What a binder needs around the lone tryptophan of a DUF4351 domain

The most distinctive feature of this site is a tryptophan, the only one in the target, a DUF4351 domain-containing protein from Desulfuromonadaceae. It lies on a mostly helical surface where greasy side chains alternate with charged ones. The binder is an antibody Fv, numbered sequentially along each chain. Structures and outcomes alike were computed from modelled interfaces; nothing was measured.

Target sequence: MKHLTRFGILRLQFLQSCKPELLQEMQHAGALEDHLVSSQRSAEWELDQLIFAGMEEEEAELFILNEYIMA
Starting design: VH: EVQLVESGGGLVQPGGSLRLSCAASGFTFSRSIIHWVRQAPGKGLEWVASIFLSFGITSYADSVKGRFTISADTSKNTAYLQMNSLRAEDTAVYYCARATHKGTDYWGQGTLVTVSS VL: DIQMTQSPSSLSASVGDRVTITCRASQSIRRYLAWYQQKPGKAPKLLIYSFDDLESGVPSRFSGSRSGTDFTLTISSLQPEDFATYYCQQYYMLPLTFGQGTKVEIK

Co-folded model of the target and the binder:
Amino acid sequence: MKHLTRFGILRLQFLQSCKPELLQEMQHAGALEDHLVSSQRSAEWELDQLIFAGMEEEEAELFILNEYIMA
Amino acid sequence: EVQLVESGGGLVQPGGSLRLSCAASGFTFSRSIIHWVRQAPGKGLEWVASIFLSFGITSYADSVKGRFTISADTSKNTAYLQMNSLRAEDTAVYYCARATHKGTDYWGQGTLVTVSS
Amino acid sequence: DIQMTQSPSSLSASVGDRVTITCRASQSIRRYLAWYQQKPGKAPKLLIYSFDDLESGVPSRFSGSRSGTDFTLTISSLQPEDFATYYCQQYYMLPLTFGQGTKVEIK
């Protein structure tokens, strides 16, 4: 299993708590690890883009959590 | 399948205007990042403009600032590049492309803009 | 702005050769380096992103590596379809910047 960073762990925790049927569907399809890695990579890269564009870190993180983690 | 289709290129005289379109499908356009990248004949790739659709931020290369405007209509899944005050050095194939953490993973086929008298 | 210095500008090679193309960033771009292949009259095609991640459908003879701000594209055994122009690109911050390209020609 690939190493998950903070956003990957948060995505997994959100799916476990709030979308367990979606989690099961991804596990059954063998797609969960790829989904978690893709989610964390998107979150990390876009967080940097928002900060570079001048967004405050707290605001940028909230946007990223809503877009990639809690979706 | 992700698709990007450019249109609107053509022949224009110096000082003229053109509007390029980039029709998108196969992904969530309203939360995407779209780039315009151009390539002059026989030359390399040059970034022109970007739009971050989730929060409406646009950015431009210094060579086109004040002359080009990137925009989008999310109801039509289409990005636009309005090009004003065109110069001979703007002659190029213009590509629209989607940006993600994978860089620019999907490109259109390009549309040629020729600025010549 | 981040300058991408790509070398060589061109090279001649035979089918089966190992080909190495390098790209140096003028400052840190973390892992955000992509490699593209472009054939005449076609749009660029993504080969490698995040300096060493192979895009889906790209043959395993293509690989990428990094040492600090120096990045390398390697084609382990050149095939006839690999004769093309290759570009590196940083996508860490705007303005996006590309290397000037490397034309790989048949010897």

In the starting model, target W45 was held by heavy-chain I33 and H101 and light-chain Y32 and Y91. Heavy-chain F52, S54, F55 and I57 covered Q49, L50, A53 and F63, while light-chain Y92 and M93 covered target F52. Heavy-chain R31 paired with E67, and light-chain R30 with D48. Each step below was judged against the parent sequence, meaning the best design up to that point.

The first step combined heavy-chain T100Y/H101A with light-chain R31T. H101 lay against target R41, S42 and W45 and hydrogen-bonded to S42; T100 only grazed W45, and light-chain R31 sat near R41, a like charge. Now, when it came to this trio, binding to the target was predicted to get far worse. The model no longer settled on a reliable arrangement, so there were no new contacts to read. Losing the H101 ring may have contributed, but the three changes cannot be separated. The parent sequence stayed.

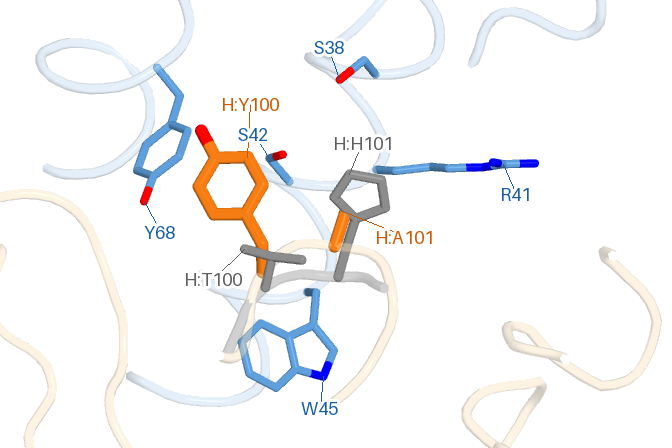
Heavy-chain H101A and T100Y beside target S38, R41, S42, W45 and Y68, with old side chains gray, new ones orange and target residues blue. Throughout, dashed lines are the polar contacts of just the one model drawn; the text follows the consensus of the predictions, so the two can differ.

Next came light-chain S50Q, at a position that made only slight contact with target R41. Curator note: with S50Q in place, the binder was predicted to bind the target better. Q50 now lay against R41, probably because its side chain is longer, although heavy-chain H101 lost its hydrogen bond to S42. S50Q was carried forward.

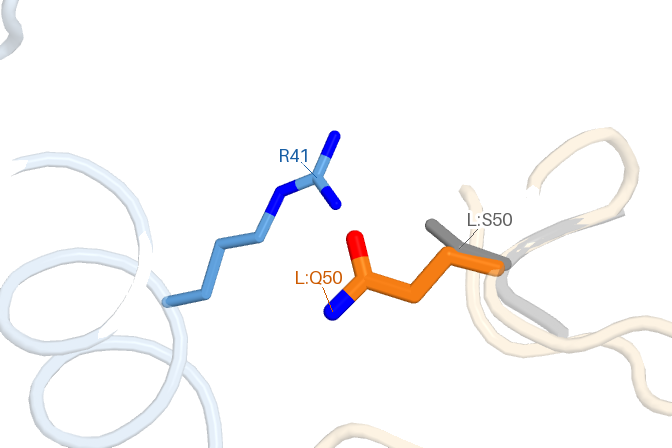
Light-chain S50Q beside target R41.

The following step paired heavy-chain H101E with light-chain Y91I. H101 still lay against R41, S42 and W45; Y91 rested on W45 and hydrogen-bonded to it through its own backbone. In terms of binding the target, the pair was predicted to make the binder far inferior to the parent sequence, which was kept. No dependable pose emerged. Both substitutions removed a ring from beside W45, a plausible shared cause.

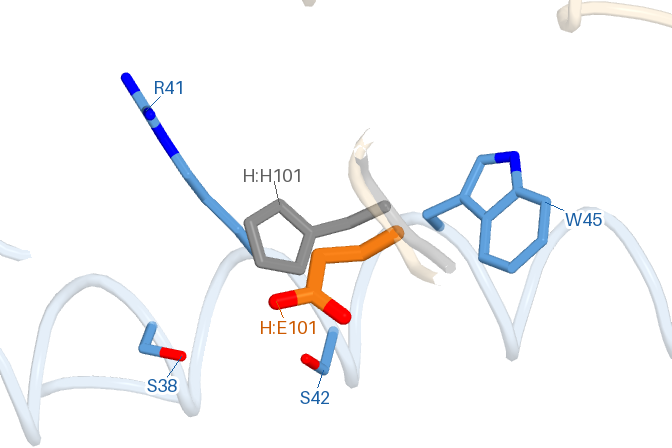
Heavy-chain H101E, laid onto the earlier pose, beside target S38, R41, S42 and W45.

Light-chain Y49R was tried alone. Y49 is a framework residue whose contact with R41 was marginal. Under Y49R, the interface was predicted to become far weaker, and the substitution was dropped. The binding arrangement was lost from the model. Arginine takes away an aromatic ring and adds a positive charge near R41; either could have hurt.

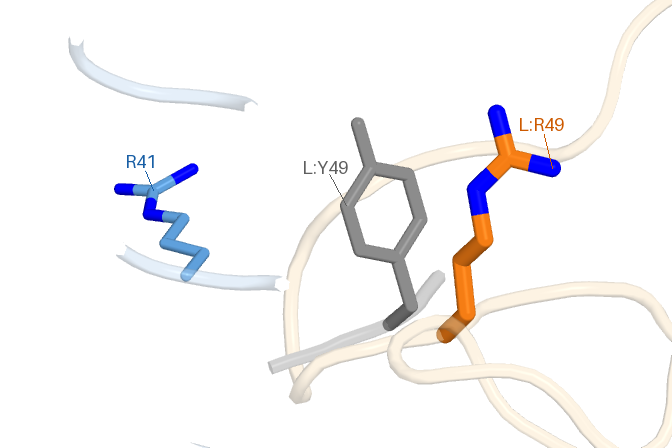
Light-chain Y49R beside target R41.

Light-chain Y49Q/Y91M revisited two tyrosines: Y49, at the edge of R41, and Y91, stacked against W45 with its backbone hydrogen bond. Now, when it came to Y49Q/Y91M, predicted binding got far worse, and the parent sequence stood. Again the modelled complex was unreliable. Both changes gave up aromatic rings, which may matter more here than charge, since glutamine is neutral.

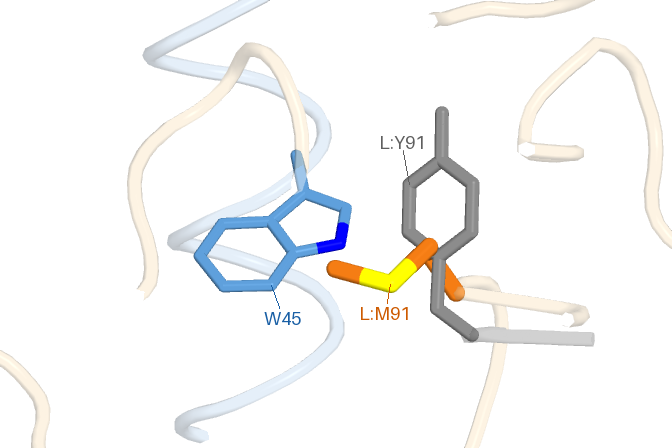
Light-chain Y91M beside target W45.

Heavy-chain R31S was then joined with light-chain Q50S/M93S. R31 formed a salt bridge with E67, Q50 lay on R41, and M93 covered target F52. With all three in place, the binder was predicted to bind the target far worse, so none was kept. The pose could not be trusted. Serine offers neither the charge for E67 nor much greasy surface for F52, but the blame cannot be divided.

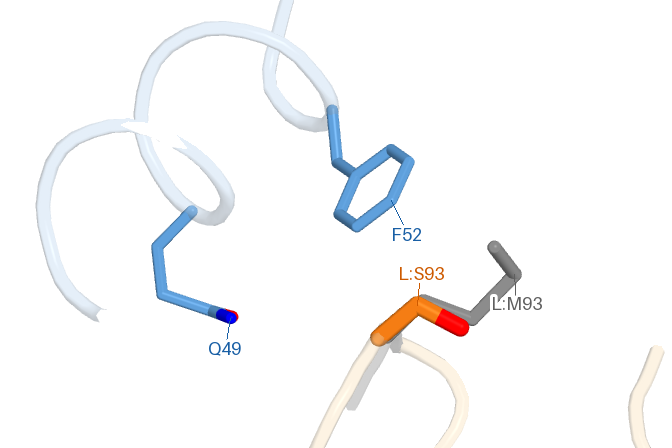
Light-chain M93S beside target Q49 and F52.

Light-chain Y92W altered a residue that lay on target F52 and hydrogen-bonded to Q49 through its backbone. In terms of binding the target, Y92W was predicted to leave the binder far inferior to the parent sequence, which remained in place. The model gave no credible placement. Tryptophan keeps the aromatic character but is bulkier, so crowding is a reasonable guess.

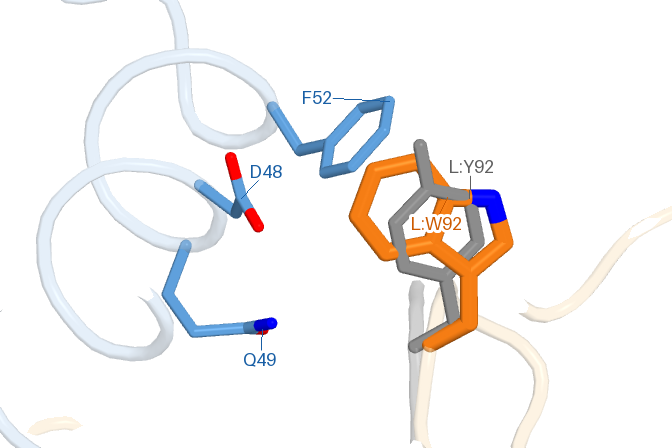
Light-chain Y92W beside target D48, Q49 and F52.

Light-chain R31Y replaced the arginine that sat near R41 with the same charge. Under R31Y, the interface was predicted to become far weaker, and the substitution was not adopted. No trustworthy pose was found. Removing a like charge might have been expected to help; the contacts do not explain why it did not.

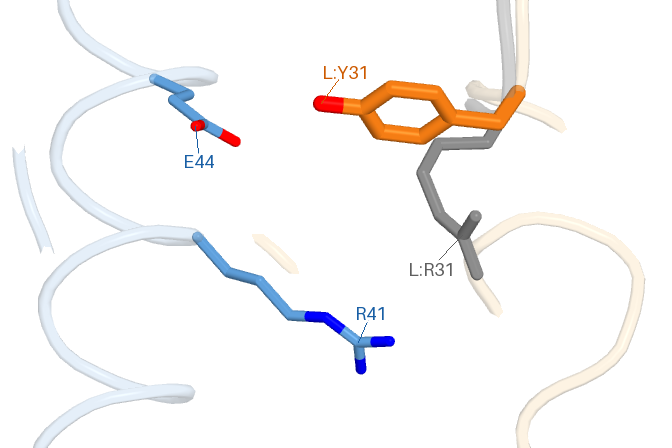
Light-chain R31Y, laid onto the earlier pose, beside target R41 and E44.

Heavy-chain S54Y/F55H came together with light-chain D53G. S54 touched F63, F55 covered L50, M55 and F63, and D53 formed a salt bridge with R41. Now, when it came to this set, binding was predicted to get worse, and the parent sequence was retained. Y54 kept F63, H55 kept M55 and F63 but lost L50, and G53 had no lasting contact. The lost charge pair and the more polar ring are both possible causes.

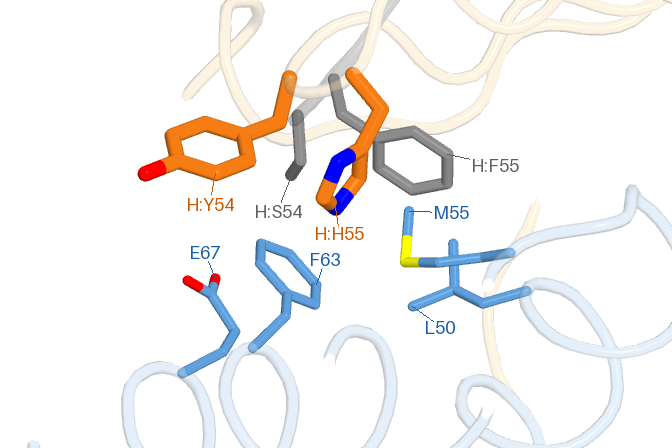
Heavy-chain F55H and S54Y beside target L50, M55, F63 and E67.

Light-chain Y91P tested the W45-facing tyrosine on its own. Curator note: with Y91P in place, the binder was predicted to bind the target far worse, and Y91 was kept. The pose did not hold up. Proline has no aromatic ring to set against W45, a loss shared by isoleucine and methionine at this position.

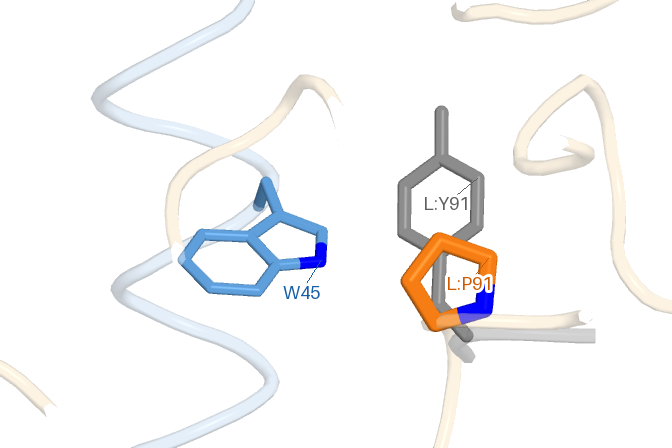
Light-chain Y91P beside target W45.

Heavy-chain S54T was combined with light-chain Y49L/D53P. S54 touched F63, Y49 brushed R41, and D53 was paired with R41. In terms of binding the target, the combination was predicted to make the binder far inferior to the parent sequence, which stayed. No usable pose resulted. Losing the acid opposite R41 may have hurt, though the step does not isolate it.

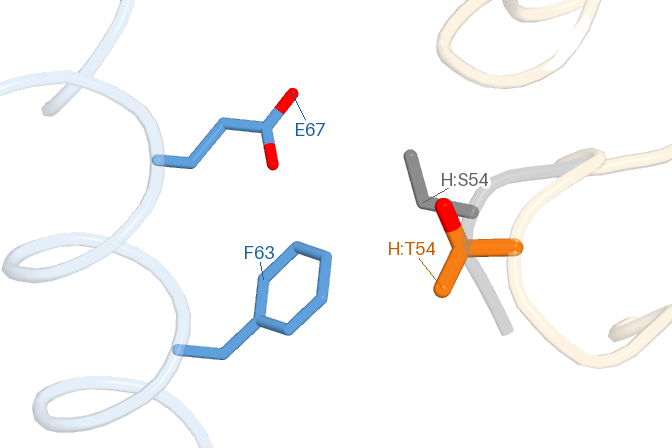
Heavy-chain S54T, laid onto the earlier pose, beside target F63 and E67.

Heavy-chain F55V/H101Y changed two contact residues: F55 on L50, M55 and F63, and H101 on R41, S42 and W45. Under F55V/H101Y, the interface was predicted to become stronger, and both substitutions were carried forward. V55 kept all three of its neighbors, while Y101 kept its own and added S38, perhaps through its larger ring. Light-chain Q50 drew back from R41. How much each change gave is unknown.

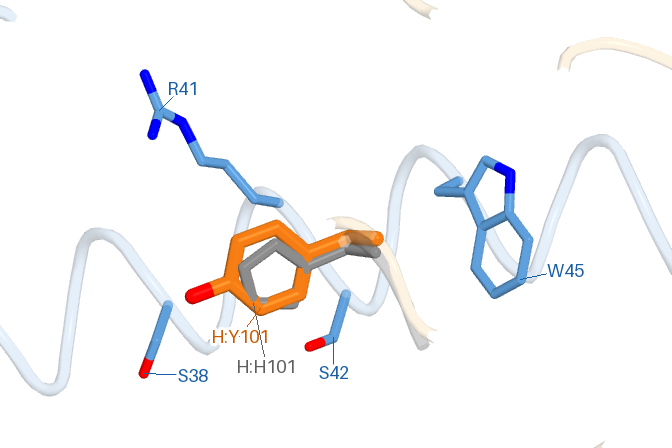
Heavy-chain H101Y beside target S38, R41, S42 and W45.

Heavy-chain A99W was paired with light-chain Y49H. A99 barely met W45, and Y49 barely met R41. Now, when it came to A99W/Y49H, predicted binding got far worse, and the parent sequence was unchanged. The modelled arrangement fell apart. Tryptophan is far larger than alanine and may have crowded the site, but Y49H could equally be responsible.

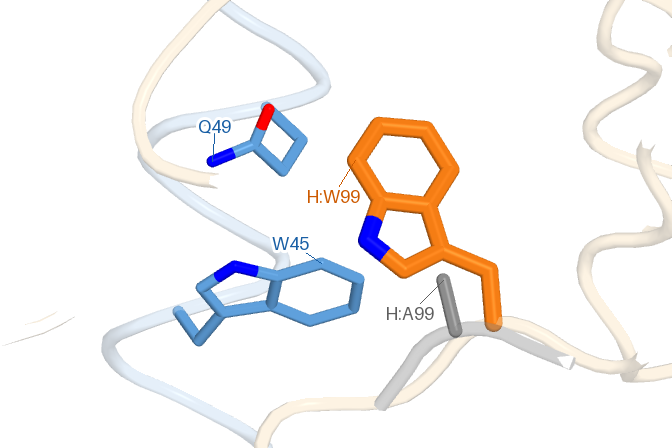
Heavy-chain A99W beside target W45 and Q49.

Heavy-chain V55I/I57Y came with light-chain R30K. V55 covered L50, M55 and F63, I57 lay on A53, and R30 formed a salt bridge with D48. With the three in place, the binder was predicted to bind the target better, and all were carried forward. Every one of those contacts survived, and heavy-chain F52 also reached A53. The extra greasy surface of isoleucine may have helped, but the gain belongs to the set.

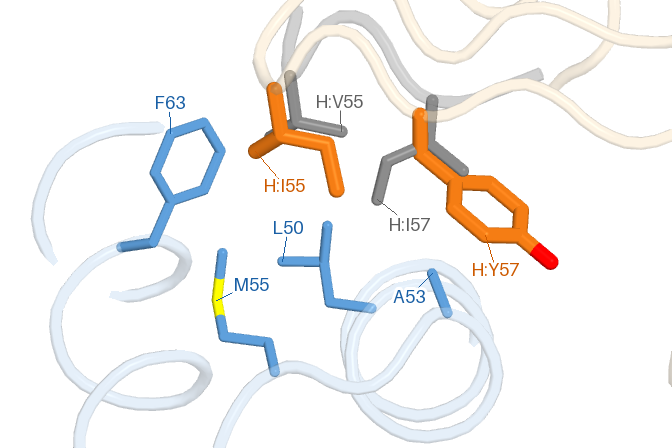
Heavy-chain V55I and I57Y beside target L50, A53, M55 and F63.

Heavy-chain F52R was joined with light-chain Y92H. Heavy-chain F52 lay on Q49 and A53; Y92 held target F52 and its backbone bond to Q49. In terms of binding the target, the pair was predicted to make the binder inferior to the parent sequence, which was kept. R52 gained a salt bridge with E46 and touched L50, but left Q49 and A53, and I55 lost L50. H92 kept its contacts, so the lost greasy packing around R52 is the likelier cause.

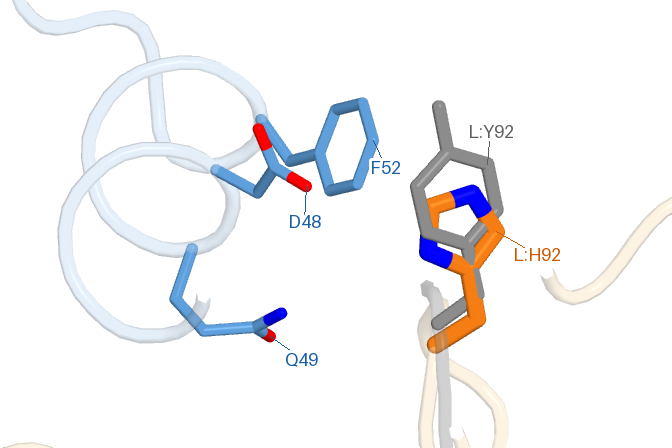
Light-chain Y92H beside target D48, Q49 and F52.

Light-chain Q50S/Y92H/L94F followed. Q50 now only skimmed R41, Y92 held target F52 and Q49, and L94 had no steady contact. Under this trio, the interface was predicted to become far weaker, and the parent sequence stood. S50 hydrogen-bonded to R41 and H92 kept its contacts, but F94 merely grazed Q49 and heavy-chain F52 lost A53. The bulk of F94 is a suspect, not yet isolated.

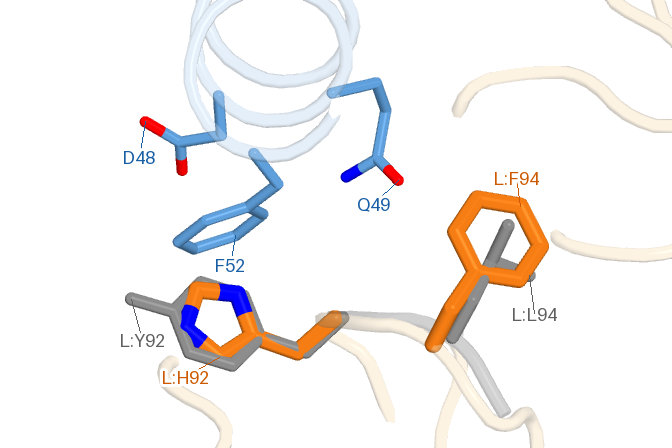
Light-chain Y92H and L94F beside target D48, Q49 and F52.

Light-chain Q50S/Y92H was then tried without the third change, from the same Q50 and Y92 contacts. Now, when it came to Q50S/Y92H, predicted binding stayed about where it was, and the parent sequence was kept. S50 again hydrogen-bonded to R41, and H92 again held target F52 and Q49. Histidine is smaller than tyrosine but still aromatic, which may be why it was tolerated.

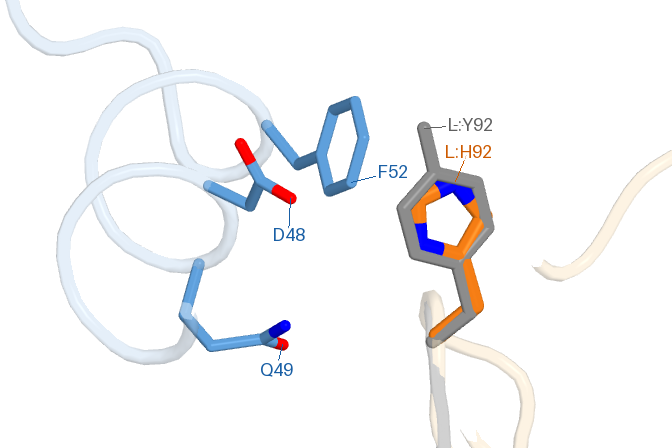
Light-chain Y92H beside target D48, Q49 and F52.

Light-chain L94F was taken alone, at a position with no steady target contact. Curator note: with L94F in place, the binder was predicted to bind the target far worse, and L94 was kept. F94 only grazed Q49, and heavy-chain F52 again lost A53. The larger ring probably disturbed its surroundings, and this substitution alone could account for the failed trio.

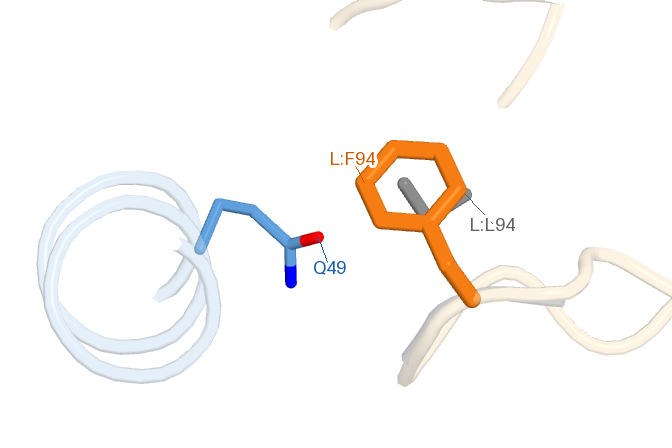
Light-chain L94F beside target Q49.

The best design overall was therefore the one built by heavy-chain V55I/I57Y with light-chain R30K. It was predicted to bind far better than the starting design, with moderate confidence in its modelled interface.

Final design: VH: EVQLVESGGGLVQPGGSLRLSCAASGFTFSRSIIHWVRQAPGKGLEWVASIFLSIGYTSYADSVKGRFTISADTSKNTAYLQMNSLRAEDTAVYYCARATYKGTDYWGQGTLVTVSS VL: DIQMTQSPSSLSASVGDRVTITCRASQSIKRYLAWYQQKPGKAPKLLIYQFDDLESGVPSRFSGSRSGTDFTLTISSLQPEDFATYYCQQYYMLPLTFGQGTKVEIK

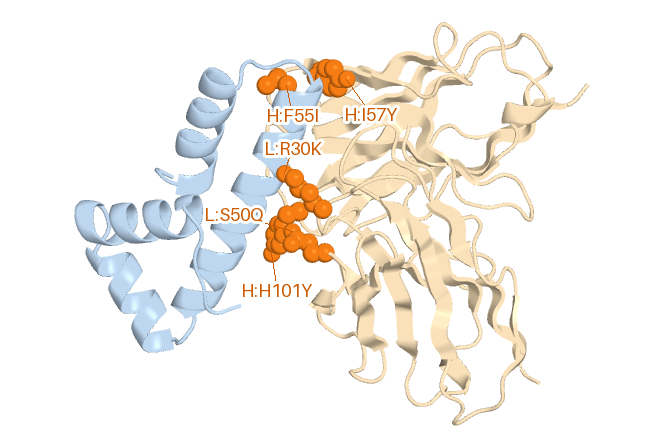
The whole final complex, with the target pale blue, the binder pale orange and the side chains that differ from the start shown as orange spheres.

For this target, the predictions favor building around W45. Light-chain Y91 should stay aromatic: isoleucine, methionine and proline all failed, proline on its own. At heavy-chain 101, tyrosine looks best, though it was tested only alongside other changes, as were the failed alanine and glutamate. Heavy-chain 55 suits a greasy side chain against L50, M55 and F63, with histidine less promising, and heavy-chain F52 is better left greasy than charged.

Charge matters at the edges. A positive residue at light-chain 30 can pair with D48, and an acid at light-chain 53 with R41; both steps that removed that acid fared worse, in mixed company. Light-chain 50 is more flexible: glutamine helped early, yet serine later did about as well alongside Y92H.

The positions to treat cautiously are light-chain Y49, where no replacement worked, R31, where tyrosine alone failed, and L94, where phenylalanine alone failed. Light-chain 92 appears to accept histidine but not the bulkier tryptophan.